The target was an addiction module toxin of the RelE/StbE family, from Gammaproteobacteria incertae sedis.

Target sequence: MAWKIKFSARLKKDFRRIGAQQLLKIKAYLEKVKALDNPRKLGKPLKSRFKGLWRYRVGDYRLVCEIQDQDLIVLVVRVASRKEVYNR

Starting nanobody, numbered sequentially rather than by an antibody scheme: QVQLVESGGGLVQAGGSLRLSCAASGRTDDDYLMGWFRQAPGKEREFVAVVRWDGSSTDYAHSVKGRFTISRDNAKNTVYLQMNSLKPEDTAVYYCAVSLLDVDGPVNMYWGQGTQVTVSS

A model of the two together, with the target as the first chain:
């Protein structure tokens, strides 16, 4: 079984906002993660209030992910630029 | 399902020009990004240029701005990379890439086979 990468449906509006270069780079990066036997070989864990989530860095963007080991899914739940410092 | 056929690589002297082509078969809607990456020996594959399939935007890596131009031919479903003022550091295998913007499906990239560009000094 191979890992799958999915985007949260909440990200549809973000894809229209992200520039073409950054979006293509994000997709190319995630394809590398998809090819790993362990998606945690790239990126870093998040801490504090985001404990349990995983972060990838692609250019100026950070991808916040939920790694679902039981289903072999990396679910991208947030895409945020370094300039956008938002907490829920 | 996207099939990519690329061409136009070769050997050229510094200061010269080449035009790469990538013909895509498949979808024509606005869910596609199409672009070029390159990989020199011993280096990671790096972004070169991208266009949205609907033609709304283009962008370039800093190292090629002003020298390379990406364009579309809608009638042929073909994307071109015009490379001018070539430098030896542009030597690489150039890959055409297509990315679907489908948020409900798996993340997929489609890659061409690559075409060698060699720039001699």
């Amino acid at each position: 079984m191979a890992w799958k990468i999915k985007f949260s449906a909440r990200l549809k509006k973000d894809f229209r906002r992200i520039g073409a270069q950054q979006l293509l780079k994000i997709k190319a990066y995630l394809e590398k993660v998809k090819a790993l036997d362990n998606p945690r070989k790239l990126g870093k864990p998040l801490k504090s209030r985001f404990k349990g989530l995983w972060r990838y860095r692609v250019g100026d963007y950070r991808l916040v992910c939920e790694i679902q080991d039981q289903d072999l899914i990396v679910l991208v739940v947030r895409v945020a630029s370094r300039k956008e410092v938002y907490n829920r | 399902q996207v099939q990519l056929v690329e061409s136009g690589g070769g050997l050229v002297q510094a200061g010269g020009s080449l035009r790469l082509s990538c013909a895509a078969s498949g979808r024509t809607d606005d869910d596609y990004l199409m672009g070029w990456f390159r990989q020199a020996p011993g280096k990671e594959r790096e972004f070169v240029a991208v266009v949205r399939w609907d033609g709304s935007s283009t962008d370039y890596a800093h190292s090629v701005k002003g020298r390379f131009t990406i364009s579309r031919d809608n009638a042929k479903n073909t994307v071109y990379l015009q490379m001018n003022s070539l430098k030896p550091e542009d030597t690489a295998v150039y890959y055409c890439a297509v990315s679907l913007l489908d948020v409900d499906g798996p993340v997929n990239m489609y890659w061409g086979q690559g075409t060698q560009v060699t720039v001699s000094s």

All structures and binding outcomes described here were computational predictions, not laboratory measurements.

The first candidate carried L100H in CDR3, and its predicted effect was neutral. L100 had hydrogen-bonded to target K27 through its backbone, which may explain the indifference to its side chain, although the histidine could not be placed reliably. The starting design remained the template for further mutations.

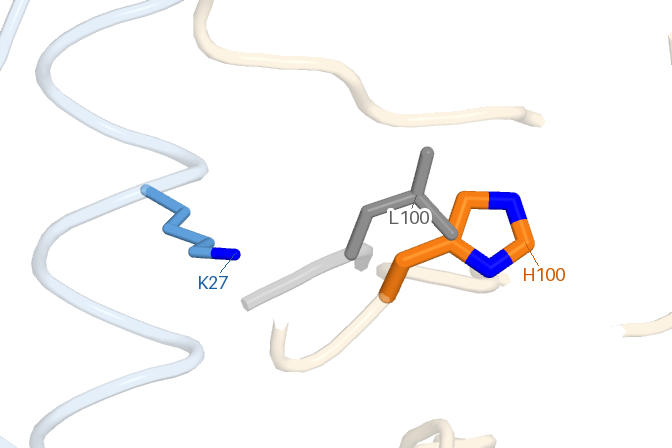
L100H is shown beside target K27, with the old side chain gray, the new one orange and the target blue. Dashes in these pictures mark polar contacts in a single prediction; a bond that most other predictions lack is treated as absent in the text.

The CDR3 combination L101V, V103I and V107I was favored by the calculation and became the template. V101 only grazed target L23, where leucine had packed. Position 103 kept target F15 and exchanged K12 for F7 and L11, while position 107 lost its backbone hydrogen bonds but reached target L30. Broader hydrophobic contact plausibly outweighed the losses, though no single mutation could be credited.

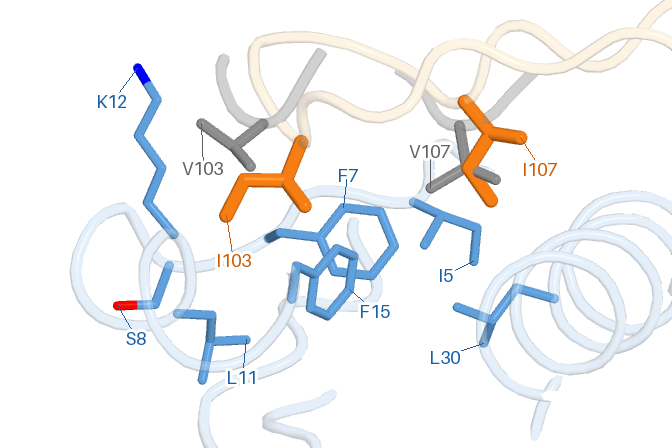
V107I and V103I are shown with target I5, F7, L11, F15 and L30.

D59V in CDR2, with S99Q and I103V in CDR3, was strongly disfavored. In the template, D59 and S99 had hydrogen-bonded to target Q21 and K27, respectively. A valine side chain could not have kept the bond to Q21, but without a dependable structure the cause remained open.

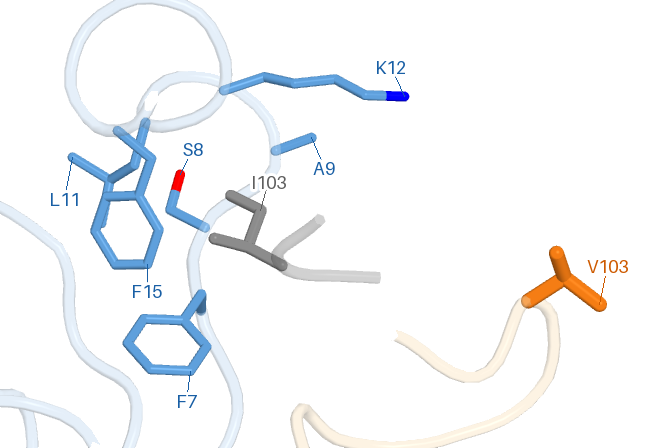
I103V is overlaid on the template's pose near target F7, L11 and F15.

Pairing L33I in CDR1 with P106L in CDR3 was expected to hurt. L33 had rested against target A20, L23 and L24, whereas P106 only brushed target I5. Branching nearer the backbone might have fitted that helical patch poorly, or losing proline might have loosened the loop; the modelled complex was too uncertain to tell.

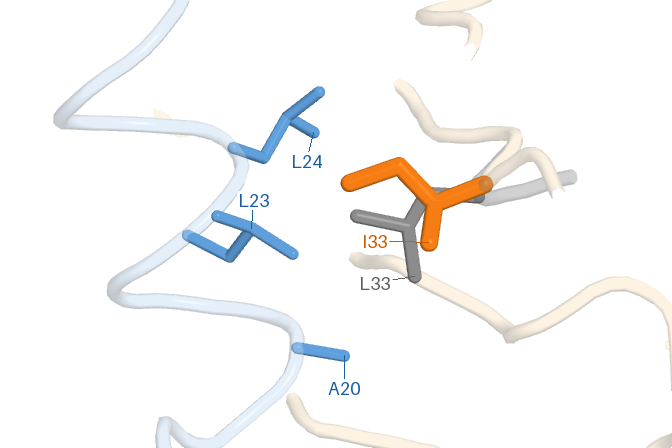
L33I is shown with target A20, L23 and L24.

L100H returned alongside M109F in CDR3, and the predicted effect was positive. H100 kept the backbone bond to target K27. F109 retained methionine's contacts with target L24, A28 and E31 and added K27, suggesting that a broad ring suited this helix face. Binder I107 gained a backbone bond to K27 but left target F7, and framework E44 and W111 lost polar links to target K32 and E31. Since L100H alone had been neutral earlier, M109F was the likelier contributor. Both were kept.

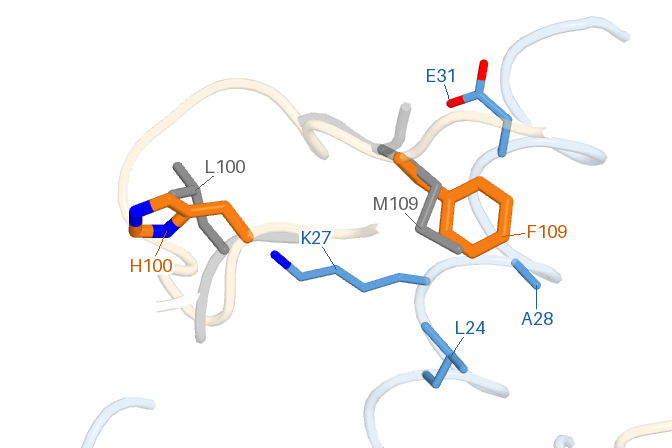
M109F and L100H are shown with target L24, K27, A28 and E31.

D102E in CDR3 made no appreciable difference to the prediction and was not adopted. Both residues bonded to target K27 through the backbone, so the longer acidic side chain apparently added little.

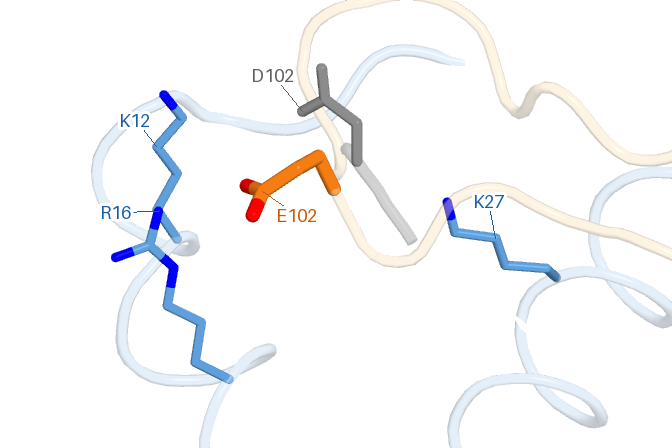
D102E is shown with target K12, R16 and K27.

The predicted effect of I103M with F109Y was strongly negative. I103 had nestled among target F7, L11, K12 and F15, and F109 had covered the helix around target A28. A flexible methionine or an added hydroxyl could have disturbed these largely nonpolar contacts, but no trustworthy structure emerged.

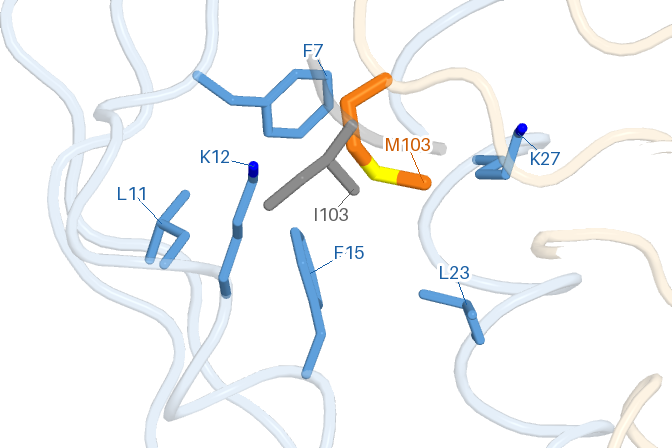
I103M is shown among target F7, L11, K12 and F15.

The calculation strongly disfavored D59Y with the CDR3 mutation D104N. Y59 still hydrogen-bonded to target Q21 and added contacts with A20 and L24, but neutral N104 lost the salt bridge to target K12. The binder shifted, drawing framework F37 off target L24 and A28, and F47 off Q21. New contacts, including a salt bridge from binder D30 to K12, apparently did not compensate.

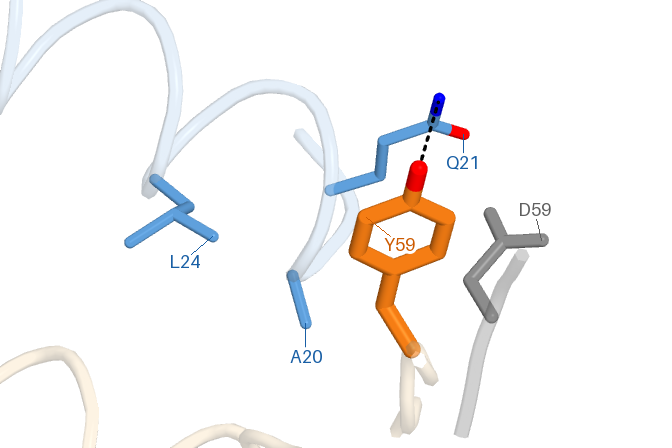
D59Y is shown with target A20, Q21 and L24.

V50A in CDR2, together with I103L, was expected to hurt considerably. V50 had covered target A20, Q21 and L24, but alanine scarcely reached A20. L103 lost target L11 and F15, the binder moved, and its D59 no longer bonded to Q21. Thinner packing at both patches was a plausible cause.

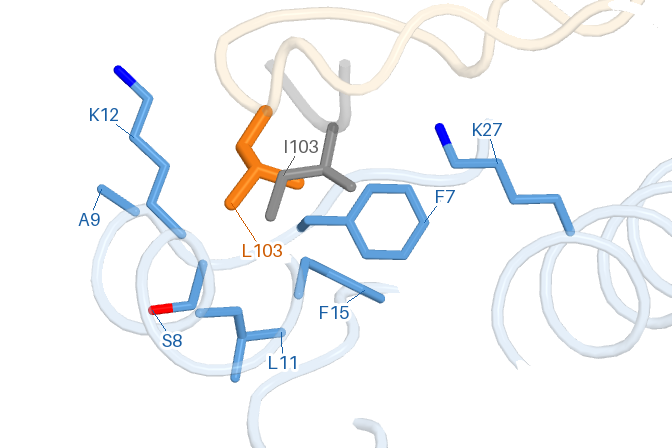
I103L is shown with target F7, L11, K12 and F15.

A candidate bearing I107P and F109K was also heavily disfavored. I107 had lain against target I5, K27 and L30, beside the surface covered by binder F109. The new arrangement was uncertain, but proline would have constrained the loop backbone, and lysine would have put a charge where a ring had packed.

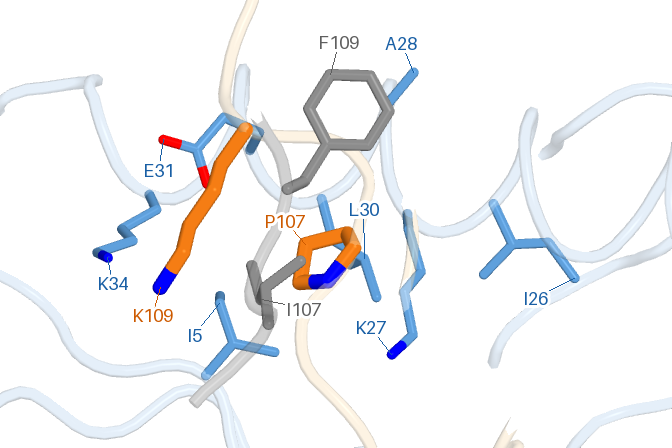
I107P and F109K are overlaid on the template's pose near target I5, K27, A28 and L30.

For L33E, S99Y and D104M together, the predicted effect was sharply negative. These mutations charged a residue facing hydrophobic target L23 and L24, enlarged a small one beside target K27, and removed the acid paired with target K12. Any could have been responsible, and no reliable geometry was available to distinguish them.

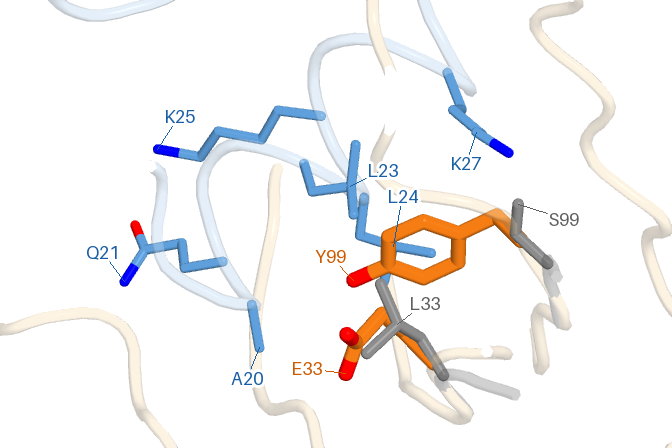
L33E and S99Y are overlaid on the template's pose near target A20, L23, L24 and K27.

M34A in CDR1, combined with S99A, was expected to help, and both entered the template. Position 34 made no persistent target contact before or after, and A99 skimmed target L24 and K27 much as serine had. The contacts did not explain the gain.

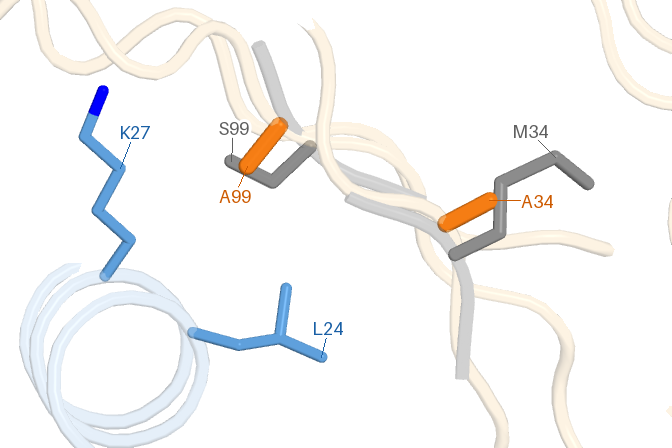
S99A and M34A are shown with target L24 and K27.

I103V, now made alone, was favored by the calculation and carried forward. The restored valine kept all of isoleucine's partners, target F7, L11, K12 and F15, while neighboring binder D104 gained packing against target A9 and K12. The smaller side chain may have let the loop settle closer. This also suggested that valine had not been the problem when combined with D59V and S99Q, although the template had since changed.

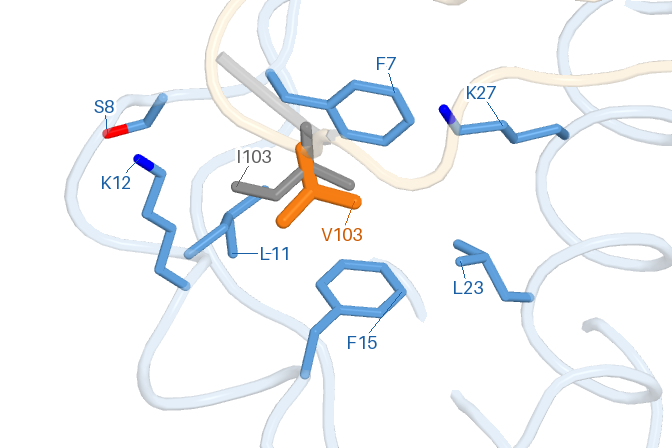
I103V is shown among target F7, L11, K12 and F15.

I107K with F109L had a large negative predicted effect. K107 made no lasting contact where isoleucine had met target I5, K27, L30 and E31, and L109 retained only target A28. Binder G105 also lost its backbone hydrogen bond with target F7, suggesting that the replaced pair had helped seat the rest of CDR3.

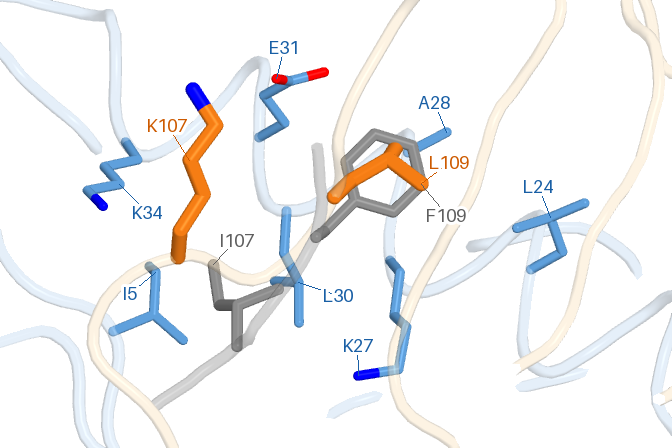
F109L and I107K are shown with target I5, L24, K27, A28, L30 and E31.

D59E and D102S together were strongly disfavored. E59 bonded to the backbone of target A20 instead of to Q21, and S102 lost the backbone bond to target K27. The binder shifted, gaining salt bridges through its D30 but pulling its L33 away from target L23 and L24. Again, new charge pairs seemed a poor exchange for hydrophobic packing.

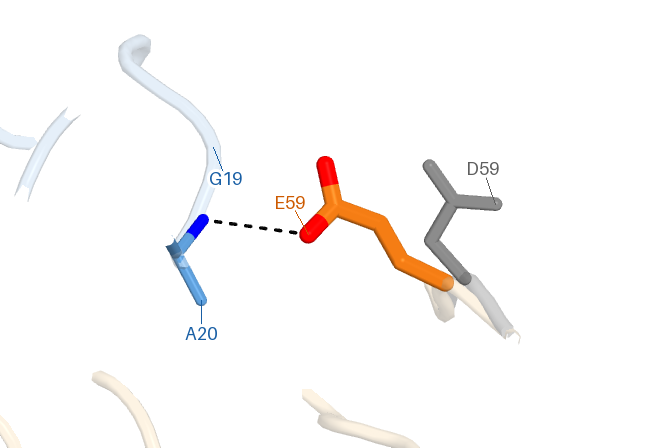
D59E is shown near target G19 and A20, with the template overlaid on the new pose.

The single mutation V103F was expected to hurt substantially. Phenylalanine kept target K12 and F15 but lost F7 and L11. Binder D104 lost its packing, and the backbone bond between binder G105 and target F7 disappeared. The ring was probably too bulky for a site that had accommodated valine and isoleucine.

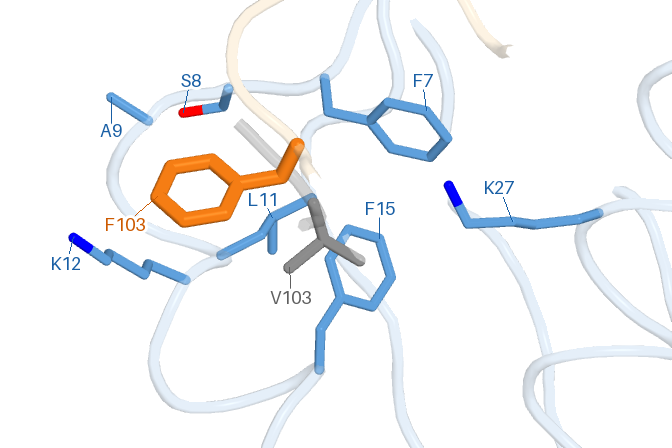
V103F is shown among target F7, L11, K12 and F15.

The calculation weighed heavily against V101W with F109L. V101 had sat at the fringe of target L23 and K27, while F109 had spanned the helix from target L24 to E31. Crowding by tryptophan and reduced coverage by leucine were both possible, but the binder could not be positioned with confidence.

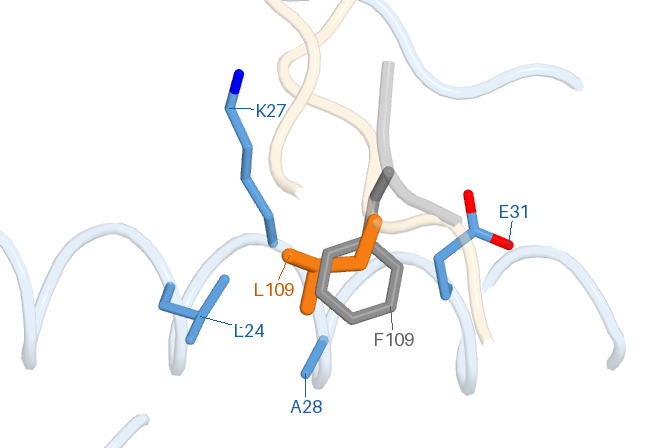
F109L is overlaid on the template's pose beside target L24, K27, A28 and E31.

The predicted effect of D104G with F109V was strongly negative. Glycine removed the carboxylate that had paired with target K12, and valine offered much less surface to the helix around target A28. With no credible model of the complex, neither loss could be singled out.

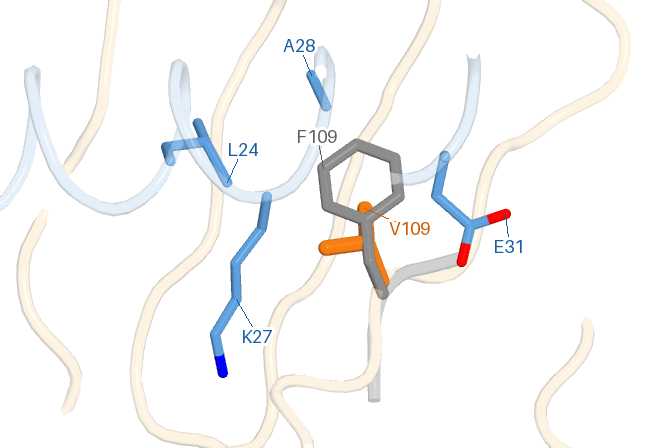
F109V is overlaid on the template's pose beside target L24, K27, A28 and E31.

The best design was therefore the template produced by the lone I103V mutation. It differed from the start by M34A, S99A, L100H, L101V, V107I and M109F, was strongly favored over it by the calculation, and had a confidently predicted interface.

Final sequence: QVQLVESGGGLVQAGGSLRLSCAASGRTDDDYLAGWFRQAPGKEREFVAVVRWDGSSTDYAHSVKGRFTISRDNAKNTVYLQMNSLKPEDTAVYYCAVAHVDVDGPINFYWGQGTQVTVSS

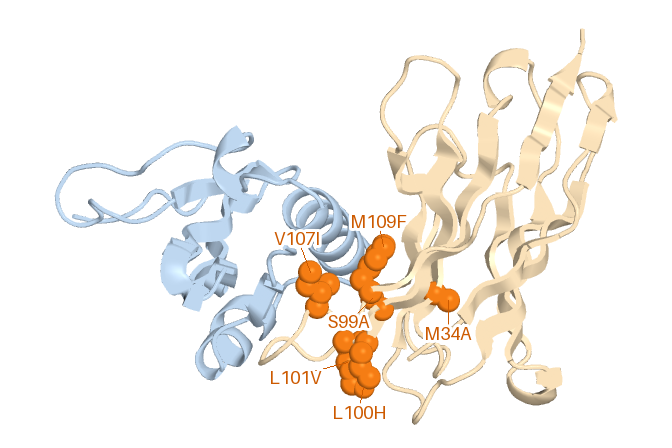
The final complex is shown with the target pale blue, the binder pale orange and the side chains that differ from the start as orange spheres.

Against this target, the predictions favored close hydrophobic coverage of the helical surface from A20 to E31, supplied by binder L33, F37, F47, V50 and F109. They also favored aliphatic side chains where the target's strand met its helices: isoleucine at binder position 107 against I5 and L30, and a compact valine at 103 against F7, L11 and F15. The preferred polar contacts joined binder D59 to target Q21 and binder D104 to target K12, with CDR3 backbone bonds to target K27 and F7. Positions 100 and 102, which bonded through the backbone, tolerated the single substitutions tried.

The clearest thing to avoid was an aromatic ring at 103. Candidates that replaced D59, D104 or F109, shrank V50, or put charge at 33 or 107 were also disfavored, although each carried other mutations that could have shared the blame.